# Side-chain swaps in a minibinder against ArsD

The target is the arsenical resistance operon trans-acting repressor ArsD, from Bacillota.

Target sequence: MKKMVIFDPAMCCSTGVCGPSVDENLLRVSTVINKLKKKDIVVERHNLANDPKAFVENELINQIIDSEGTEALPITTVDGEVVKKKEYPTNDEFCSFLDIPKAYLDSSKEQSTKKCCCGKGNCC

Starting binder sequence: SRLMAVKRLLKKVAKSLNKKERQLVKILIQQIERQAKKSERAGIRIIRRMIRNVDLPKKIKRRLLKIL

The predicted pose of the binder on its target:
């Protein structure tokens, strides 16, 4: 099984909800990672603010940051090889990078909260 | 500003650090510059967290955190 590691930029808001604004890409990525976890596929994440050591101990990541700066983040690796920089993978890319069926991402039940339910979106 | 004071101390101490520690300092300086353009208060919170989690000598970390 392929091992995916995502190196996140330094941020105070890991879920994509930060004060009055929502980062849809962070929310989408968190949702995908949760769906994969339910299939026993763990995507490892390192946040630069919480775990800067990981960014220098990985020589490939360290080199990219040294040459391109932290604006190269987020960086996604699979089995130690960089597969994407500056942007998180799309849902299709998660599947293709991990060599898994797209159906793994279809079985989530989190898509039905559109009717103003407290604790499921930004209502309350 | 307090973020710029931290940046200046990081540049001063970098000369006495090993290769991995200097790379961590470089990353910290980049983040300080980015945060200073956005919000000093939110930036201080992020940089303080980074300093607490970074593998630098305790004496240096204590000096940096005192400024923040």
């Amino acid at each position: 099984m392929k091992k995916m590691v995502i190196f996140d930029p330094a941020m105070c808001c890991s879920t994509g909800v930060c004060g009055p604004s929502v980062d849809e890409n962070l929310l989408r990525v968190s949702t995908v990672i949760n769906k994969l976890k339910k299939k026993d596929i763990v995507v490892e994440r390192h946040n630069l603010a919480n775990d800067p050591k990981a960014f220098v101990e990985n020589e490939l990541i360290n080199q990219i940051i040294d040459s391109e700066g932290t604006e190269a983040l987020p960086i996604t690796t699979v089995d130690g090889e960089v597969v994407k920089k500056k942007e998180y993978p799309t849902n299709d890319e998660f599947c293709s990078f991990l060599d898994i069926p797209k159906a793994y991402l279809d079985s989530s039940k989190e898509q039905s909260t559109k009717k103003c339910c407290c604790g499921k979106g930004n209502c309350c | 500003s307090r973020l710029m004071a931290v940046k200046r101390l990081l540049k001063k101490v970098a000369k006495s650090l090993n290769k991995k520690e200097r790379q961590l300092v470089k990353i910290l300086i980049q983040q300080i510059e980015r945060q200073a353009k956005k919000s000093e208060r939110a930036g201080i919170r992020i940089i303080r967290r980074m300093i607490r989690n970074v593998d630098l000598p305790k004496k240096i970390k204590r000096r940096l955190l005192k400024i923040l």

Every structure and binding effect described here is a computational prediction, not a measurement.

## I46L

Q: Ile46, in the binder's third helix, only grazes the target's Ala10, Cys12 and Ala49. With I46L, would the binder be predicted to hold on more firmly?

A: No, about as firmly as before. Leu46 rests against the target's Ala10 and Met11, to no evident benefit. The starting design remains our template, the best design so far, from which each candidate is made.

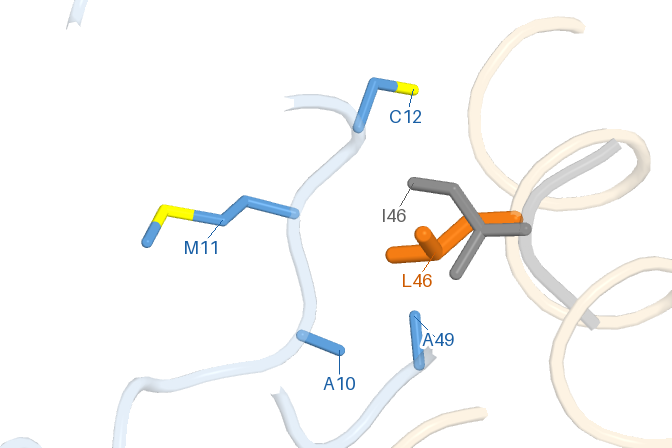
I46L, with the old side chain in gray, the new one in orange, and target residues Ala10, Met11, Cys12 and Ala49 in blue. In every panel, a dashed line is a polar contact in that particular model; the text follows the consensus of the predictions, so the two can differ.

## Q31R

Q: Gln31, in the binder's second helix, lies against the target's Leu48 and hydrogen-bonds to its Thr70. True or false: Q31R is predicted to favor binding.

A: False; it strongly disfavors predicted binding, and the template stays. Arg31 cannot be placed reliably in the model, so we can only suspect that a longer, charged side chain fits poorly here.

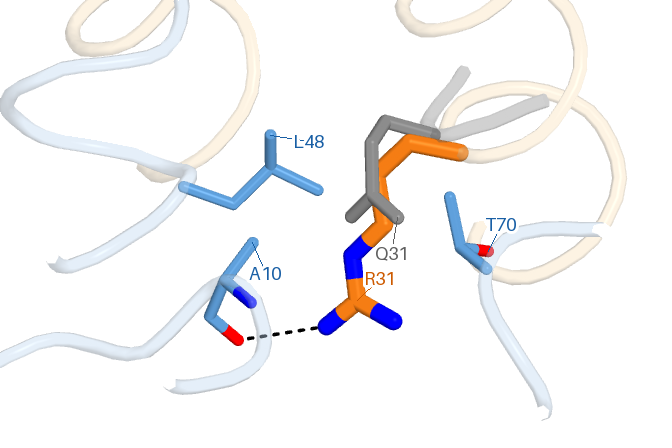
Q31R beside target residues Ala10, Leu48 and Thr70.

## N53I

Q: The binder's Asn53, in helix 3, hydrogen-bonds to the backbone of the target's Ala49 and touches its Asn50 and Pro52. Which is expected to bind more strongly, N53I or the template?

A: The template, which we keep. The contacts of Ile53 are uncertain, but a branched, nonpolar side chain may be ill suited to this partly polar loop of the target.

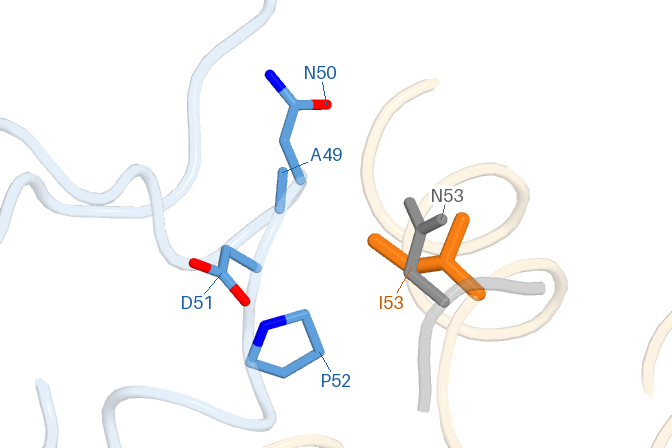
N53I with target residues Ala49, Asn50, Asp51 and Pro52.

## R45F

Q: The binder's Arg45, in helix 3, just brushes the target's Cys12. Is predicted binding up, down or flat after R45F?

A: Flat, so the swap is dropped. Phe45 makes fuller contact with Cys12, but covering this loop residue seems to be worth little.

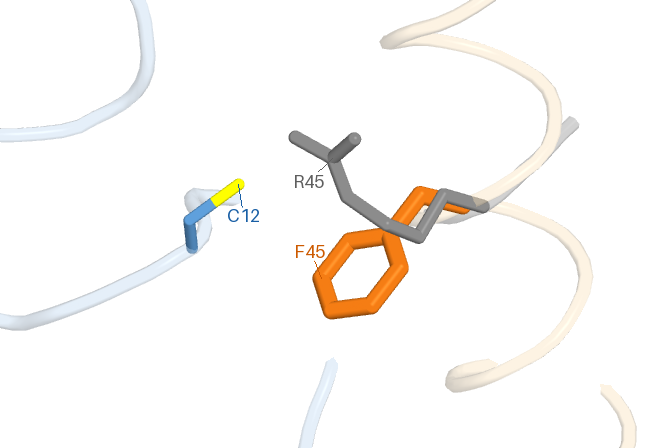
R45F next to the target's Cys12.

## Q23K

Q: The binder's Gln23, in helix 2, leans on the target's Val56 and hydrogen-bonds to its Asn62. Does Q23K compromise predicted binding?

A: No, it's an improvement, and this candidate becomes the template. Lys23 keeps the Val56 contact but gives up the hydrogen bond. Elsewhere, binder Lys26 settles against target Asp66, binder Gln31 shifts from target Leu48 to Ala10, and binder Lys20 comes near the like charge of target Lys53. The added positive charge may suit the acidic surface around Asp66, although Lys23 forms no salt bridge of its own.

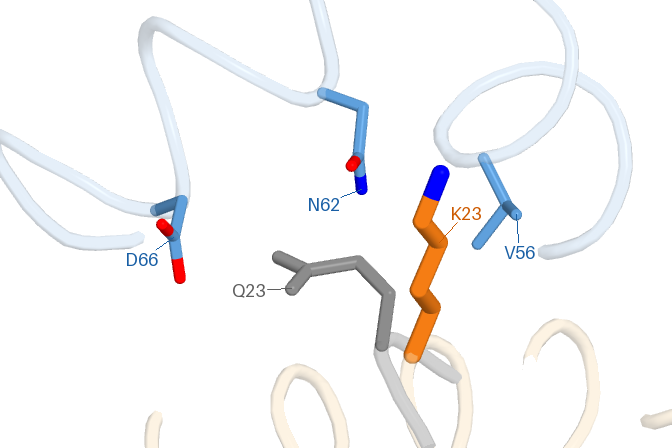
Q23K with target residues Val56, Asn62 and Asp66.

## K23L/R41A

Q: The binder's Lys23 touches the target's Val56, while binder Arg41, in helix 3, has no lasting contact. Does modelled binding get worse or better with K23L/R41A?

A: Worse, most likely, and neither swap is kept. Yet Leu23 reaches the target's Val56, Asn62 and Asp66, and binder Lys26, Ile27 and Gln30 gain contacts too, so the contacts do not explain the loss. Both swaps remove a positive charge, which may matter, but we cannot separate their effects.

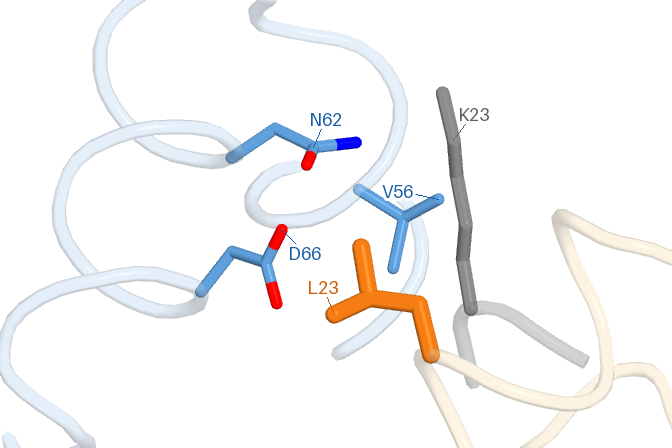
K23L with target residues Val56, Asn62 and Asp66.

## K20H/R49L

Q: In helix 2, the binder's Lys20 forms a salt bridge with target Glu57 and sits near target Lys53. In helix 3, its Arg49 touches target Ala49 and hydrogen-bonds to target Asn50. Would K20H/R49L give a firmer predicted hold?

A: No, much the same hold, and the template stands. His20 meets the target's Val56, and Leu49 stays against Ala49. Perhaps the lost polar contacts count for little, or relief from the lysine pair's repulsion offsets them.

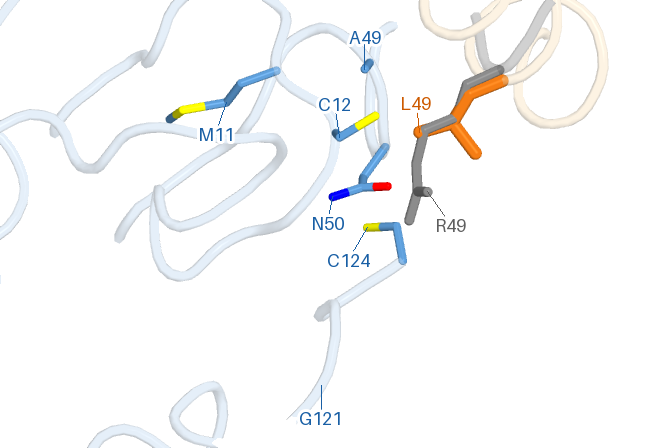
R49L among target residues including Met11, Cys12, Ala49 and Asn50.

## A42R

Q: The binder's Ala42, in helix 3, makes no consistent contact with the target. True or false: A42R would favor binding in the model.

A: False; predicted binding is essentially unaffected, and alanine stays. Arg42 finds no stable partner either, which probably explains the result. Binder Lys20 is no longer close to target Lys53, without apparent benefit.

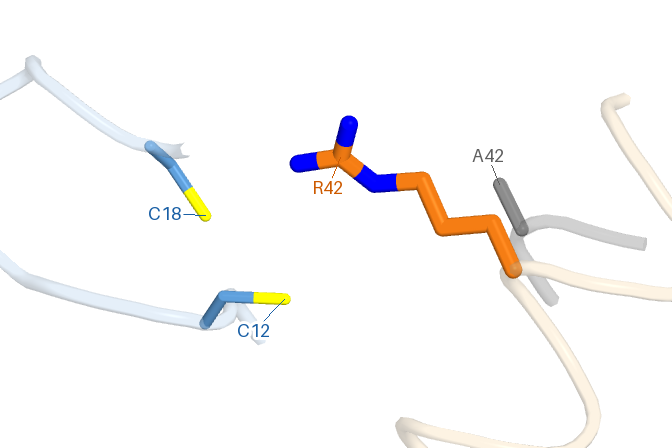
A42R with target residues Cys12 and Cys18.

## L24F

Q: The binder's Leu24, in helix 2, sits against Pro52 and Val56 on a target helix. Rank L24F against the template: which is predicted to bind more strongly?

A: The candidate appears far stronger and becomes the template. Phe24 keeps both contacts and adds the target's Lys53, which is no longer near binder Lys20. The broad aromatic ring probably covers this patch more fully than leucine does, since proline, valine and the carbon stem of lysine all offer nonpolar surface.

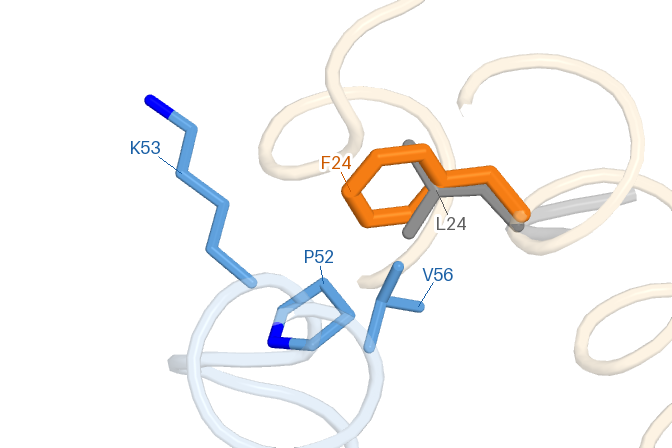
L24F with target residues Pro52, Lys53 and Val56.

## N53H

Q: The binder's Asn53 now hydrogen-bonds to the target's backbone at Ala49 and Asn50, and rests on its Asn50 and Pro52. Up, down or flat: computed binding after N53H?

A: Flat, and asparagine stays. His53 preserves the packing without the hydrogen bonds. Those bonds therefore look dispensable, and isoleucine's earlier trouble more plausibly comes from its shape or lack of polarity.

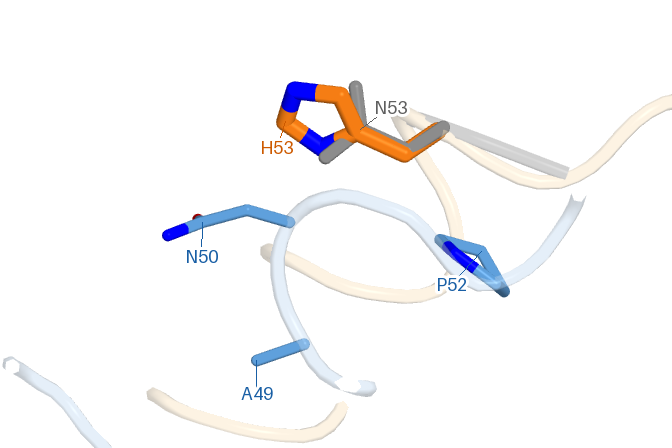
N53H beside target residues Ala49, Asn50 and Pro52.

## Q30M/R34K

Q: In the binder's helix 2, Gln30 hydrogen-bonds to the target's backbone at Ile65 and Thr70, and Arg34 lies against target Glu71. Is Q30M/R34K expected to compromise binding?

A: No, it improves predicted binding, and both swaps enter the template. Met30 lies across the target's Ile65, Asp66 and Gly69, while Lys34 only skims its Thr70. Flexible, nonpolar methionine may fit this surface while avoiding the cost of stripping water from an amide. The swaps arrive together, however, so neither can claim the gain alone.

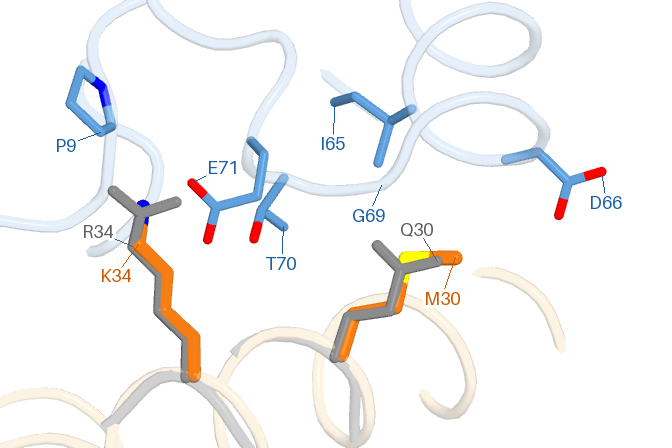
Q30M/R34K with target residues including Ile65, Asp66, Gly69, Thr70 and Glu71.

## A42R on the current template

Q: The binder's Ala42 still has no regular partner on the target. In this setting, does A42R make predicted binding worse or better?

A: Most likely neither, so the template is unchanged. Arg42 again makes no lasting contact, suggesting that this position lies outside the working interface.

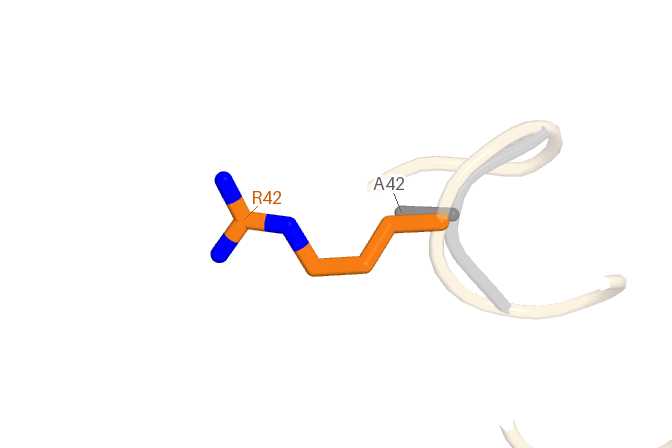
A42R, with no target residue near enough to be drawn.

## K23F/N53Q

Q: The binder's Lys23 touches target Val56, and its Asn53 meets target Asn50 and Pro52 while hydrogen-bonding to the Ala49 backbone. With K23F/N53Q, would the modelled binder hold on more firmly?

A: No, far less firmly, and both swaps are discarded. Phe23 spreads over the target's Val56, Asn62, Ile65 and Asp66, while Gln53 keeps the packing but loses the hydrogen bond. Binder Lys20 loses its packing and salt bridge with target Glu57, and binder Lys26 no longer rests against Asp66. The ring may disturb its neighbors, though glutamine could share the blame. Notice that both candidates with a hydrophobic residue at 23 fare worse, each alongside a second swap.

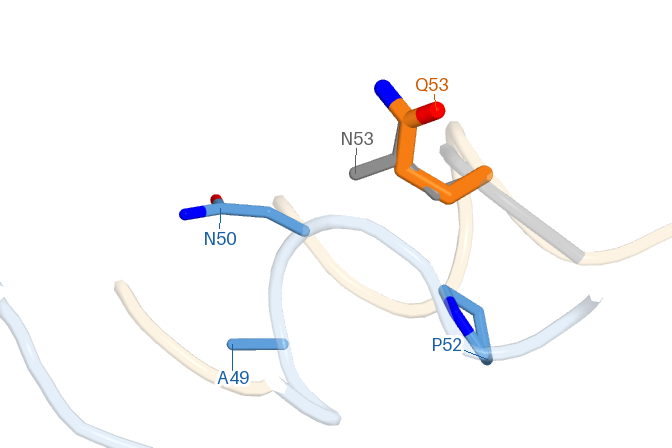
N53Q with target residues Ala49, Asn50 and Pro52.

## K34A

Q: The binder's Lys34 makes only glancing contact with the target's Thr70. True or false: K34A would favor predicted binding.

A: False; the prediction hardly moves, and lysine stays. Ala34 grazes Thr70 as well. The lysine side chain thus seems to add little, which points indirectly to Met30 in the earlier paired gain, although removing Arg34 could also have helped.

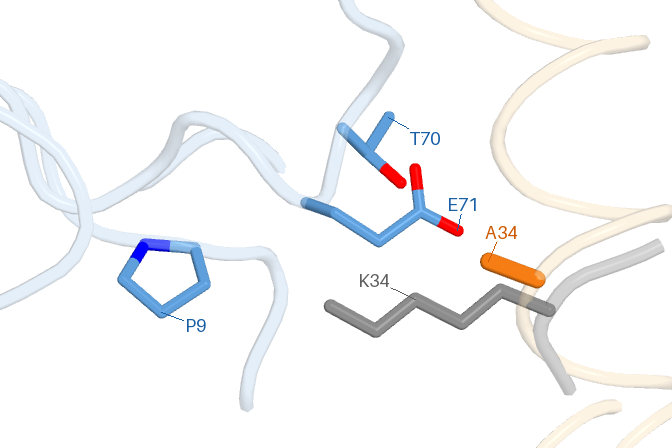
K34A with target residues Pro9, Thr70 and Glu71.

## R49Q

Q: The binder's Arg49 lies against the target's Ala49 and hydrogen-bonds to its Asn50. Which has the stronger computed binding, R49Q or the template?

A: Neither; they look equivalent, and we keep the template. Gln49 reproduces both contacts, so a positive charge appears unnecessary here.

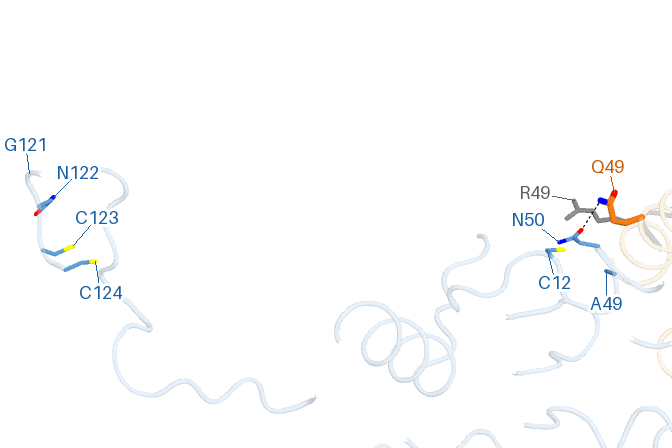
R49Q among target residues including Cys12, Ala49 and Asn50.

## R45M

Q: In this template, the binder's Arg45 has no persistent contact with the target. Does R45M compromise modelled binding?

A: No, it matches the template, which stays. Met45 only brushes the target's Cys12. As with phenylalanine, a nonpolar side chain seems to gain little here.

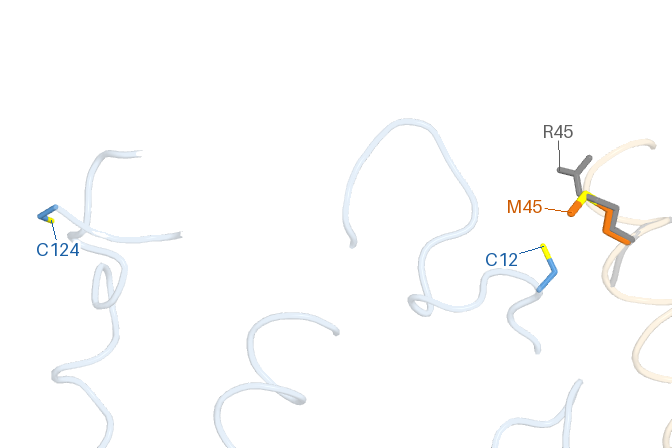
R45M with target residues Cys12 and Cys124.

## I27L

Q: The binder's Ile27, in helix 2, nestles against the target's Leu48 and Ile65. Should we expect worse or better binding with I27L?

A: Most likely neither, and isoleucine remains. Leu27 contacts the target's Val56 instead, apparently trading one hydrophobic contact surface for another of similar worth.

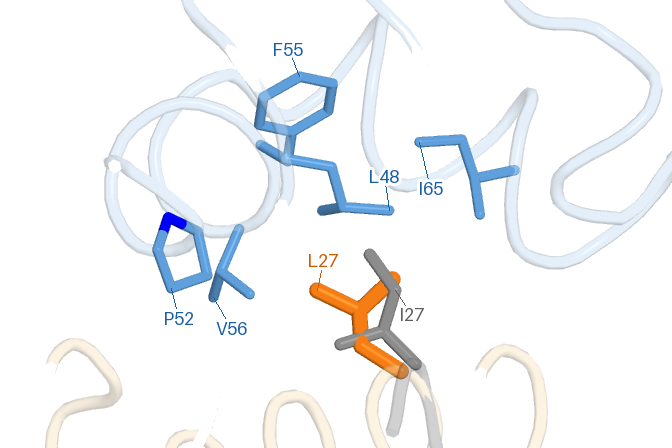
I27L with target residues Leu48, Pro52, Phe55, Val56 and Ile65.

## I46L on the current template

Q: The binder's Ile46 now lightly touches the target's Ala10, Met11 and Ala49. Would I46L give a firmer predicted hold on this template?

A: No, about the same, so it is not adopted. Leu46 sits more snugly against those residues, but closer packing on these loops again seems to bring little.

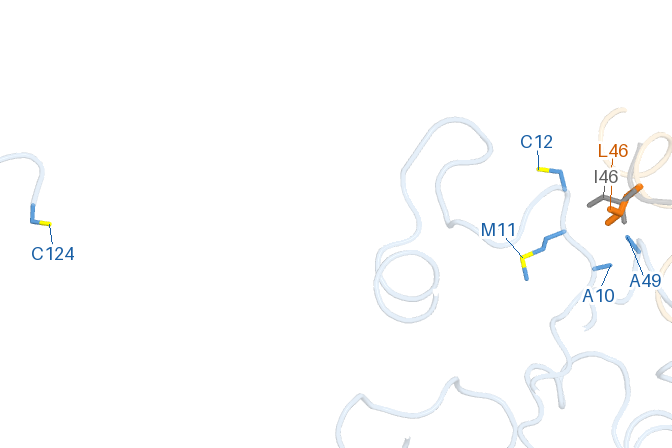
I46L among target residues including Ala10, Met11, Cys12 and Ala49.

## The resulting design

The best design carries Q23K/L24F/Q30M/R34K. It is predicted to bind far better than the starting design, and its interface is modelled with confidence.

Final binder sequence: SRLMAVKRLLKKVAKSLNKKERKFVKILIMQIEKQAKKSERAGIRIIRRMIRNVDLPKKIKRRLLKIL

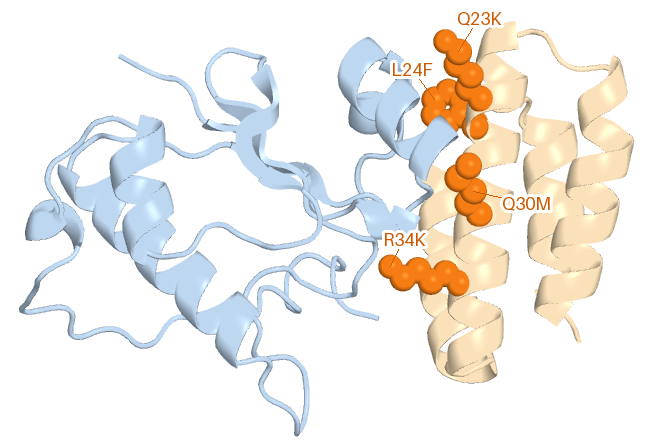
The whole final complex, with the target in pale blue, the binder in pale orange and the side chains that differ from the start as orange spheres.

## What ArsD wants from a binder

The predicted gains all come from the binder's helix 2. There the predictions favor a nonpolar center: phenylalanine at 24 over the target's Pro52, Lys53 and Val56, isoleucine or leucine at 27, and probably methionine at 30 against the target's Ile65, Asp66 and Gly69. Positive charge borders this center. Lysine is preferred to glutamine at 23, and binder Lys20 and Lys26 pair with target Glu57 and Asp66, though Lys20 appears replaceable.

Helix 3 and the loop after it complete the modelled interface. Binder Met50 covers target Leu48 and Ala49, binder Val54 meets target Pro52, and binder Asp55 pairs with target Lys53, although no swap tests these. Binder position 53 accepts polar asparagine or histidine, position 49 needs no charge, and the swaps tried at 42, 45 and 46 make little difference.

The predictions argue against arginine at binder position 31 and isoleucine at 53 and, less certainly, against a large hydrophobic residue at 23. They also caution against adding contacts for their own sake: fuller packing accompanies a large gain at position 24, but none on the target's loop from Ala10 to Cys12.